# Editing a nanobody against YedF

A phenylalanine on a strand of YedF, a putative bacterial sulfur carrier protein, offers its ring to a binder, alongside a helix bearing alanines, a glutamate and a glutamine. The binder here is a 123-residue nanobody. Computation, rather than measurement, supplies every structure and every verdict on whether binding rises, falls or holds.

Target sequence: MSQNIVPDFRLDMVGEPCPYPAVATLEAMPQLKKGQILEVVSDCPQSINNIPLDAQNHGYTVLDIQQDGPTIRYLIQR

Starting nanobody: QVQLVESGGGLVQAGGSLRLSCAASGSDSDNKPKGWYRQAPGKERELVAAIFELGVKLYADSVKGRFTISRDNAKNTVYLQMNSLKPEDTAVYYCNFKDLDDEFSLGNDKDYWGKGTPVTVSS

Modelled complex:
């Protein structure tokens, strides 16, 4: 909470079933310049497994994962 | 060969709205990624919004909640609805259509670009 990272781009996937939040993340990340940060918001439970694994496999850095009830917020750096 | 023509720009007071259109002449690839970029004087061109093959929409943090990208495949047209405009939105707005190649990234040399439509937001 004390960390206040401001993303460069936002991707709202609330209401979308898995695996679409992860698929959308992989579509969006190449659009960022190196070092830019994407915020992804998801409420599908399996995104906690899928998004971090996909980011790691593509060489992106997961800076933060915050869960607030059913909503999970990811900050991913290119 | 695709040619893109932007329209809908102009001068508007802060708090106002504009709707930009980008029409493609020629054959366009259906659901290939499309986007809007802007460039203010003395600044680098920046991505404002994109719409991808599955209809997923990506927005720059500075415009989220105020701008909405959409497309009409029947008309080969992409739109940018700009609400709650601020003076810092002043720029030339360019549309970008992904070429037929199988690359994901917008902003490529191979992509189609419009000539730009200027938007000025006065305070």
């Amino acid at each position: 909470m004390s960390q206040n990272i401001v993303p460069d781009f936002r991707l709202d996937m609330v209401g979308e079933p898995c695996p679409y939040p992860a698929v959308a993340t992989l579509e969006a990340m190449p659009q960022l310049k190196k070092g830019q940060i994407l915020e992804v918001v998801s409420d599908c439970p399996q995104s906690i497994n899928n998004i971090p694994l996909d980011a790691q496999n593509h060489g992106y850095t997961v800076l933060d994962i915050q869960q607030d009830g059913p909503t999970i917020r990811y900050l991913i750096q290119r | 060969q695709v040619q893109l023509v932007e329209s809908g720009g102009g001068l508007v007071q802060a708090g106002g709205s504009l709707r930009l259109s980008c029409a493609a002449s020629g054959s366009d690839s259906d659901n290939k990624p499309k986007g809007w970029y802007r460039q203010a004087p003395g600044k680098e061109r920046e991505l404002v919004a994109a719409i991808f093959e599955l209809g997923v929409k990506l927005y720059a943090d500075s415009v989220k909640g105020r701008f909405t990208i959409s497309r009409d495949n029947a008309k080969n047209t992409v739109y940018l609805q700009m609400n709650s405009l601020k003076p810092e939105d002043t720029a030339v707005y360019y549309c970008n259509f992904k070429d037929l190649d199988d690359e994901f990234s917008l902003g490529n040399d191979k992509d189609y670009w419009g000539k730009g439509t200027p938007v000025t937001v006065s305070s």

Numbering runs sequentially along each chain, without an antibody scheme. Every edit is in the nanobody, and each mutant is built on and compared with the working design, the best so far.

## Mutant 1: E to S at position 53, L to R at 54, L to E at 106

Problem: How do two CDR2 edits and one in CDR3 fare together?

Solution: Predicted binding is stronger, and this becomes the working design. E53 only grazes target E27, whereas S53 hydrogen-bonds to it, plausibly also relieving repulsion between acids. L54 brushes target V23 and E27, while the longer R54 packs against target Y20. E106 gives up a backbone hydrogen bond to target Q31. No edit can be credited separately.

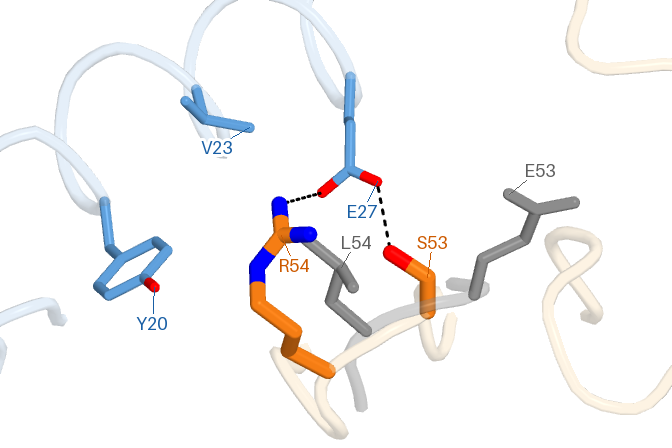
L to R at position 54 and E to S at 53 near target Y20, V23 and E27, with old side chains gray, new ones orange and target residues blue. Only one of the repeated predictions is pictured each time, with dashes for its possible hydrogen bonds; only those that persist from model to model count as bonds in the text.

## Mutant 2: K to E at position 57

Problem: What does reversing this CDR2 charge do?

Solution: The score is about level, so K57 stays. Either residue only skims target R10 and L11, and the glutamate forms no salt bridge with the arginine.

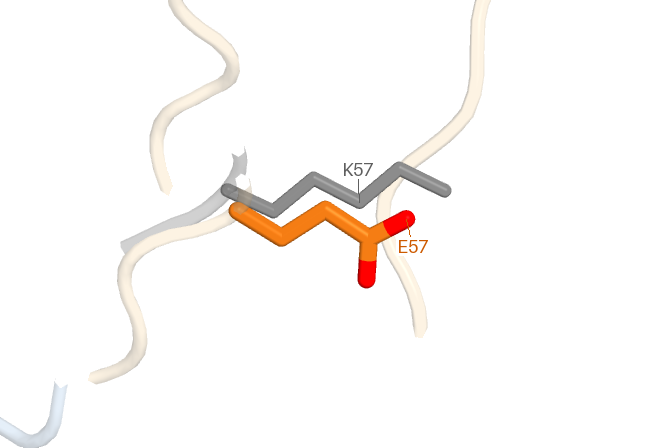
K to E at position 57, with no target residue close enough to draw.

## Mutant 3: F to Y at position 52, R to Y at 54

Problem: How does a pair of tyrosines in CDR2 compare?

Solution: The mutant underperforms badly in silico and is dropped. Beforehand, F52 lies against target E27, A28 and Q31, and R54 against target Y20. The mutant has no reliable placement, so its contacts cannot reveal which edit is responsible.

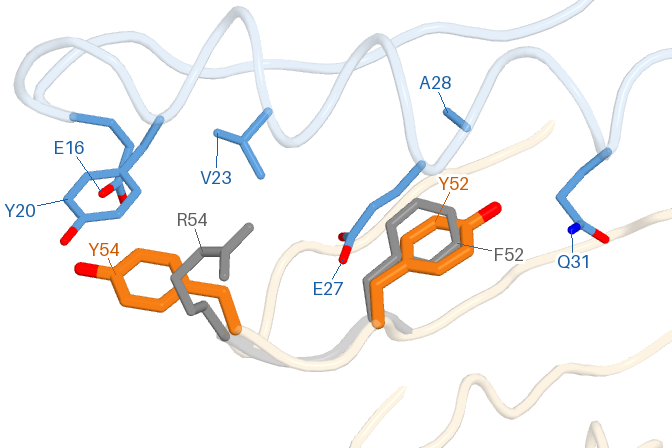
F to Y at position 52 and R to Y at 54, with target Y20, V23, E27, A28 and Q31.

## Mutant 4: L to F at position 58, Y to G at 59

Problem: What follows when one CDR2 side chain grows and its neighbor disappears?

Solution: Predicted binding is far weaker, and neither edit is kept. L58 packs against target F9 and A28; F58 also reaches target Q31, L32 and L38. G59 retains the backbone hydrogen bond to target R10. Wider contact is no guarantee of fit: the ring may crowd the site, or glycine may loosen the backbone.

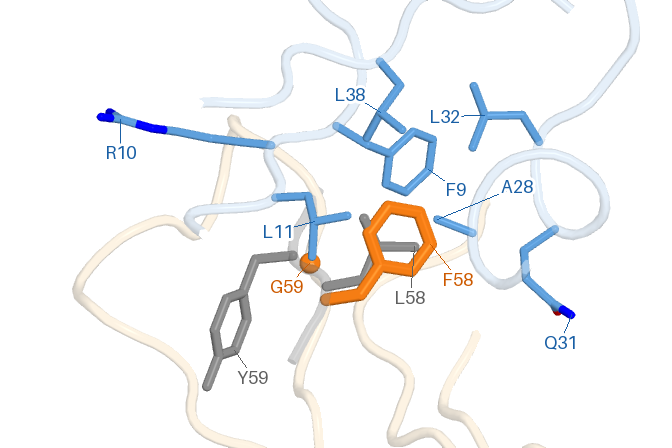
L to F at position 58 and Y to G at 59, with target F9, R10, A28, Q31, L32 and L38.

## Mutant 5: P to V at position 33

Problem: What is the effect of replacing this CDR1 proline?

Solution: The mutant is superior by the score, and V33 joins the working design. P33 has no lasting target contact, V33 merely brushes target Q31, and the hydrogen bond from S53 to target E27 disappears. These contacts do not explain the gain; valine may better suit the local backbone.

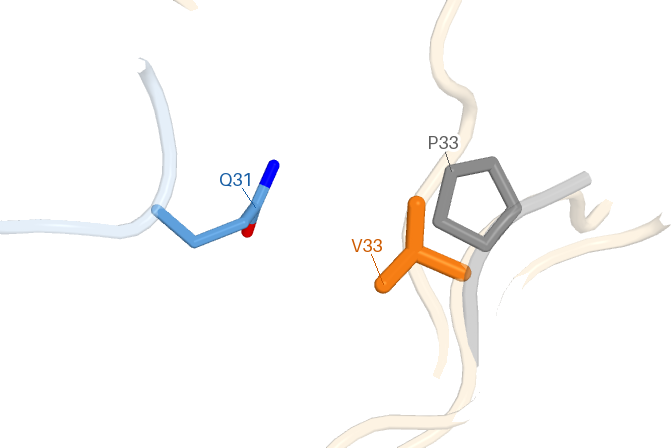
P to V at position 33, near target Q31.

## Mutant 6: F to Y at position 52

Problem: What does one added hydroxyl do in CDR2?

Solution: Predicted binding weakens, so F52 stays. Y52 still packs against target E27 and A28 but trades packing on target Q31 for a hydrogen bond, while L58 gains target L11. The new bond may not repay the cost of taking a hydroxyl out of water.

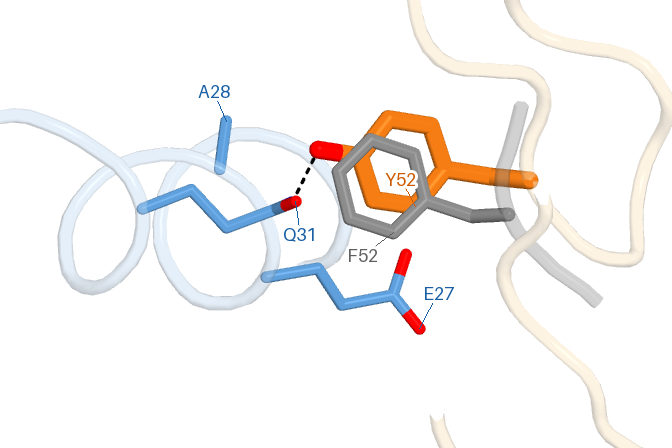
F to Y at position 52, with target E27, A28 and Q31.

## Mutant 7: K to E at position 98

Problem: How does a charge reversal in CDR3 fare?

Solution: It is inferior by the score, and K98 remains. Both residues only graze target Q31, leaving the loss unexplained by contacts. Longer-range repulsion from target E27 is one possibility.

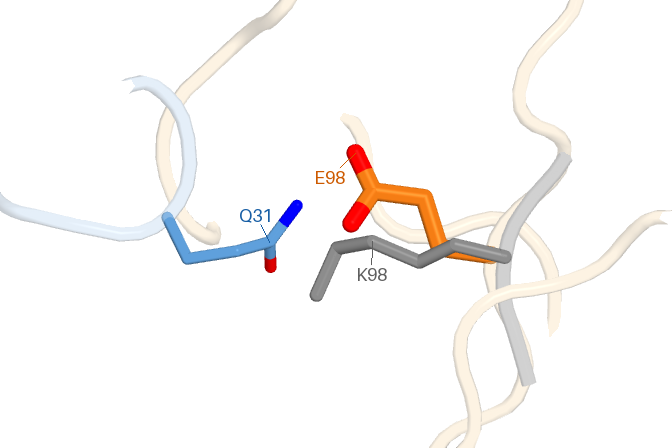
K to E at position 98, near target Q31.

## Mutant 8: L to V at position 58

Problem: What happens with a shorter hydrophobic side chain at this CDR2 position?

Solution: Predicted binding is much weaker, so L58 stays. Leucine packs against target F9 and A28, but valine only skims target F9, R10 and L38. It appears too short to fill the space between strand and helix.

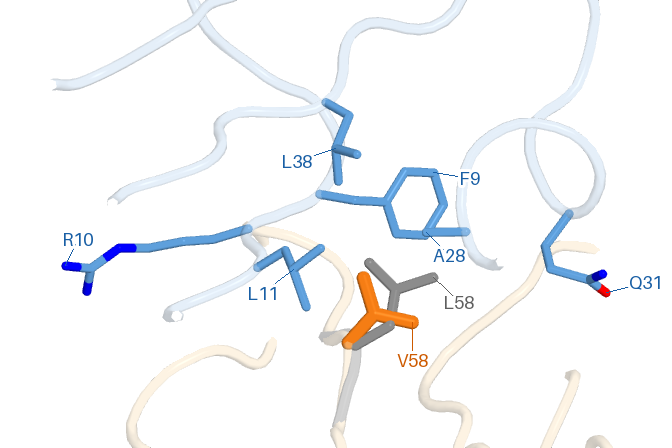
L to V at position 58, with target F9, R10, A28 and L38.

## Mutant 9: R to K at position 54, L to F at 58, L to F at 100

Problem: How do a lysine and two phenylalanines across CDR2 and CDR3 compare?

Solution: The mutant is far inferior by the score and is discarded. In the working design, R54 now lacks a steady contact, L100 brushes target E27 and Q31, and L58 packs against target F9 and A28. No dependable complex emerges for the mutant. Crowding by F58 is plausible but not isolated.

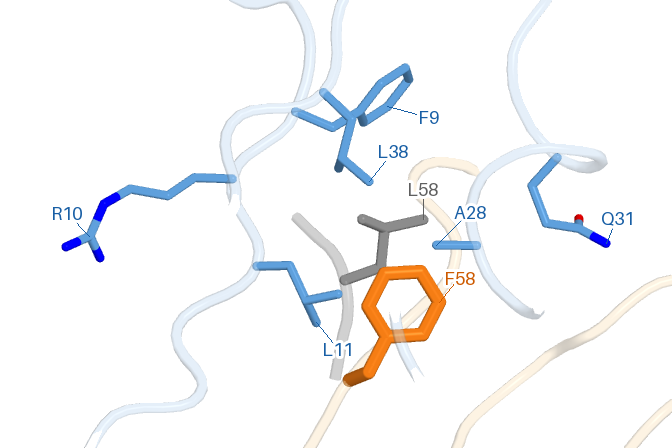
L to F at position 58, with target F9, A28, Q31 and L38.

## Mutant 10: F to L at position 52

Problem: What comes of exchanging this CDR2 ring for an aliphatic chain?

Solution: The mutant underperforms in silico, and F52 is retained. L52 keeps target E27 but exchanges target A28 and Q31 for L11 and A24. V33 gains packing and S53 hydrogen bonding with target E27, while target R10 loses its backbone bond to Y59 and its packing with K64. The binder seems to shift toward the helix at the strand's expense.

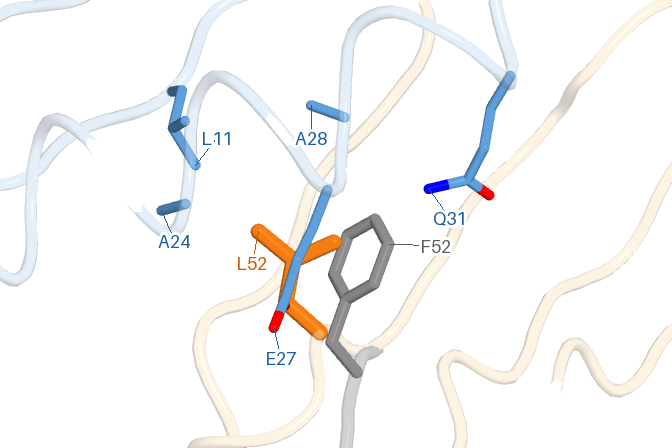
F to L at position 52, with target L11, A24, E27, A28 and Q31.

## Mutant 11: R to N at position 54, L to W at 58, L to Y at 100

Problem: What do an amide and two large rings do across CDR2 and CDR3?

Solution: Predicted binding is far weaker, and the working design stands. The mutant cannot be placed with confidence. Of the replaced residues, only L58 packs firmly, against target F9 and A28. Tryptophan may be too bulky there, though the other edits could contribute.

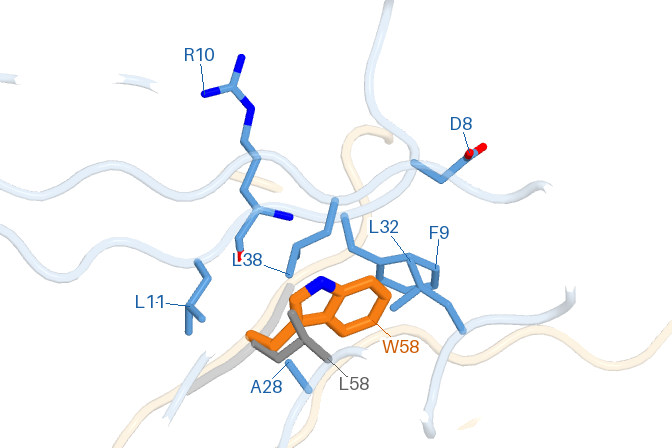
L to W at position 58, laid onto the working design's pose, with target F9, A28, L32 and L38.

## Mutant 12: F to Y at position 52, Y to F at 59, K to H at 98

Problem: What results from moving a hydroxyl within CDR2 and placing histidine in CDR3?

Solution: The combination is inferior by the score and is set aside. Y52 packs against target E27, A28 and Q31 as F52 does, and F59 keeps the backbone bond to target R10. H98 loses the light touch on target Q31, while L100 gains target E27. Target R10 loses its D61 salt bridge and K64 packing, which may matter, although Y52 alone already underperforms.

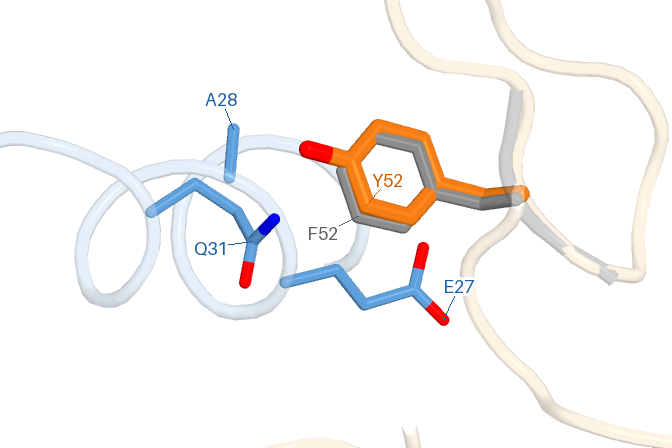
F to Y at position 52, with target E27, A28 and Q31.

## Mutant 13: V to S at position 33, V to H at 56, L to Y at 58

Problem: How do more polar residues in CDR1 and CDR2 fare?

Solution: They underperform by a wide margin in silico, and none is kept. Originally V33 brushes target Q31, V56 packs against target M13, and L58 against target F9 and A28. The mutant's position is too uncertain to read contacts. Larger, more polar groups at 56 and 58 may fit this nonpolar patch poorly.

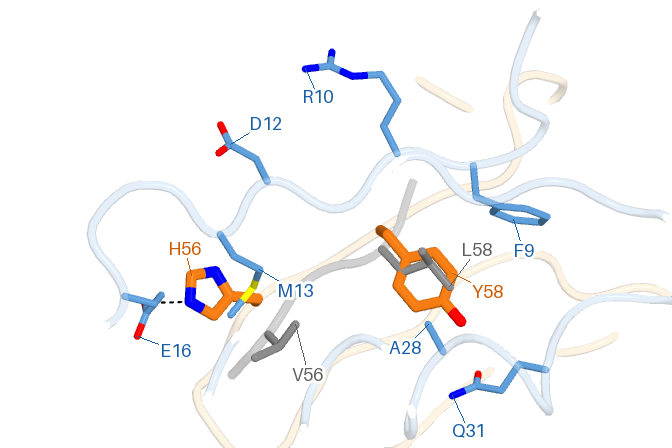
L to Y at position 58 and V to H at 56, with target F9, R10, M13 and A28.

## Mutant 14: F to L at position 52, Y to W at 59

Problem: What does shrinking one CDR2 aromatic and enlarging another do?

Solution: Predicted binding is weaker, so both originals stay. L52 again leaves target A28 and Q31 for L11 and A24, keeping E27. W59 preserves the backbone bond to target R10, S53 hydrogen-bonds to target E27, and F104 reaches target L26. These contacts apparently cannot make up for the missing F52 ring.

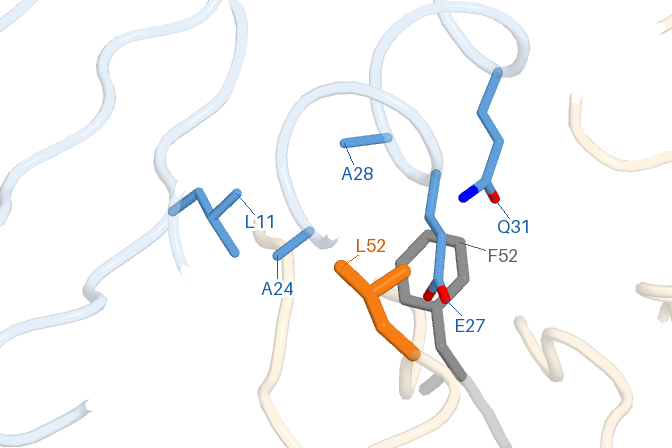
F to L at position 52, with target L11, A24, E27, A28 and Q31.

## Mutant 15: V to A at position 56, D to I at 99

Problem: How do a smaller CDR2 residue and a hydrophobic CDR3 residue compare?

Solution: The mutant outperforms in silico and becomes the working design. A56 packs against target M13 as V56 does, and L58 gains target Q31. Neither D99 nor I99 steadily contacts the target. Alanine may allow closer seating, or isoleucine may stabilize CDR3; the effects cannot be separated.

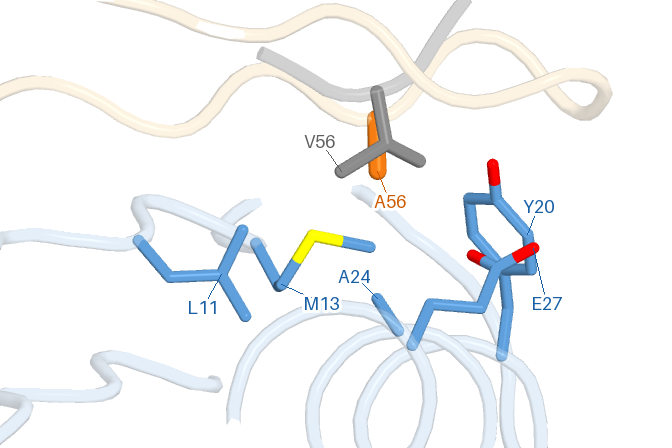
V to A at position 56, with target L11, M13, Y20, A24 and E27.

## Mutant 16: L to E at position 58

Problem: What is the effect of an acid at this CDR2 position?

Solution: Predicted binding is far weaker, and L58 remains. Leucine packs against target F9, A28 and Q31, whereas E58 keeps only F9, and F52 also loses target Q31. Burying a carboxylate among nonpolar groups is probably costly.

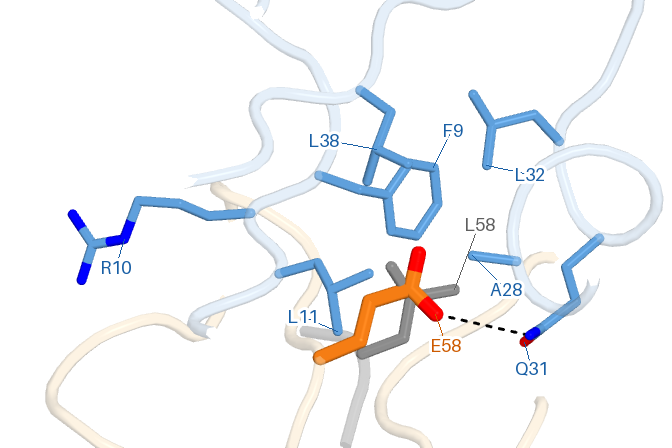
L to E at position 58, with target F9, A28, Q31 and L38.

## What YedF wants from a binder

The best design is mutant 15, far superior to the start by the score and with a confidently predicted interface. It carries V33, S53, R54, A56, I99 and E106.

Final nanobody: QVQLVESGGGLVQAGGSLRLSCAASGSDSDNKVKGWYRQAPGKERELVAAIFSRGAKLYADSVKGRFTISRDNAKNTVYLQMNSLKPEDTAVYYCNFKILDDEFSEGNDKDYWGKGTPVTVSS

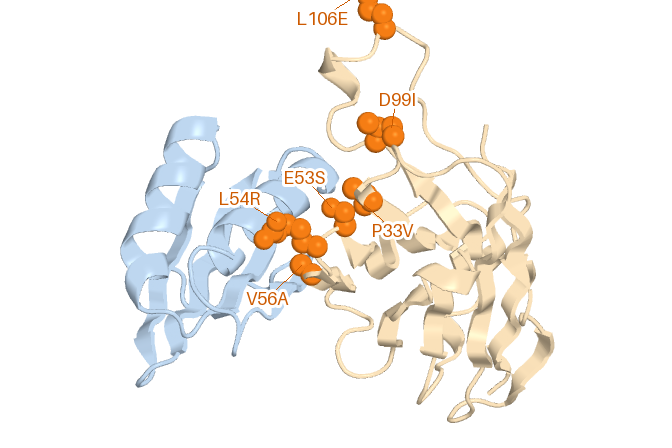
The final complex, with the target pale blue, the binder pale orange and side chains that differ from the start as orange spheres.

The predictions favor a closely fitted hydrophobic center. Binder L58 bridges target F9, A28 and Q31, while F52 covers the target helix at E27, A28 and Q31. Framework L47 and A60 also pack against target F9, though neither is varied here.

Around that center, the modelled interface pairs the backbones of binder Y59 and D61 with target R10 and D8. The bond from position 59 survives several side-chain changes, but none of those mutants improves. Binder acids D61 and E44 form salt bridges with target R10 and K33, and binder K64 packs against R10 despite their like charges.

At the edges, the predictions favor valine over proline at binder position 33. As parts of combined edits, they also favor serine at 53 near target E27, arginine at 54 reaching target Y20, and alanine at 56 against target M13.

They disfavor tyrosine or leucine at binder position 52 and glutamate at 98. Above all, they favor keeping leucine at 58: valine and glutamate each make predicted binding far weaker, as does every combination that puts an aromatic ring there.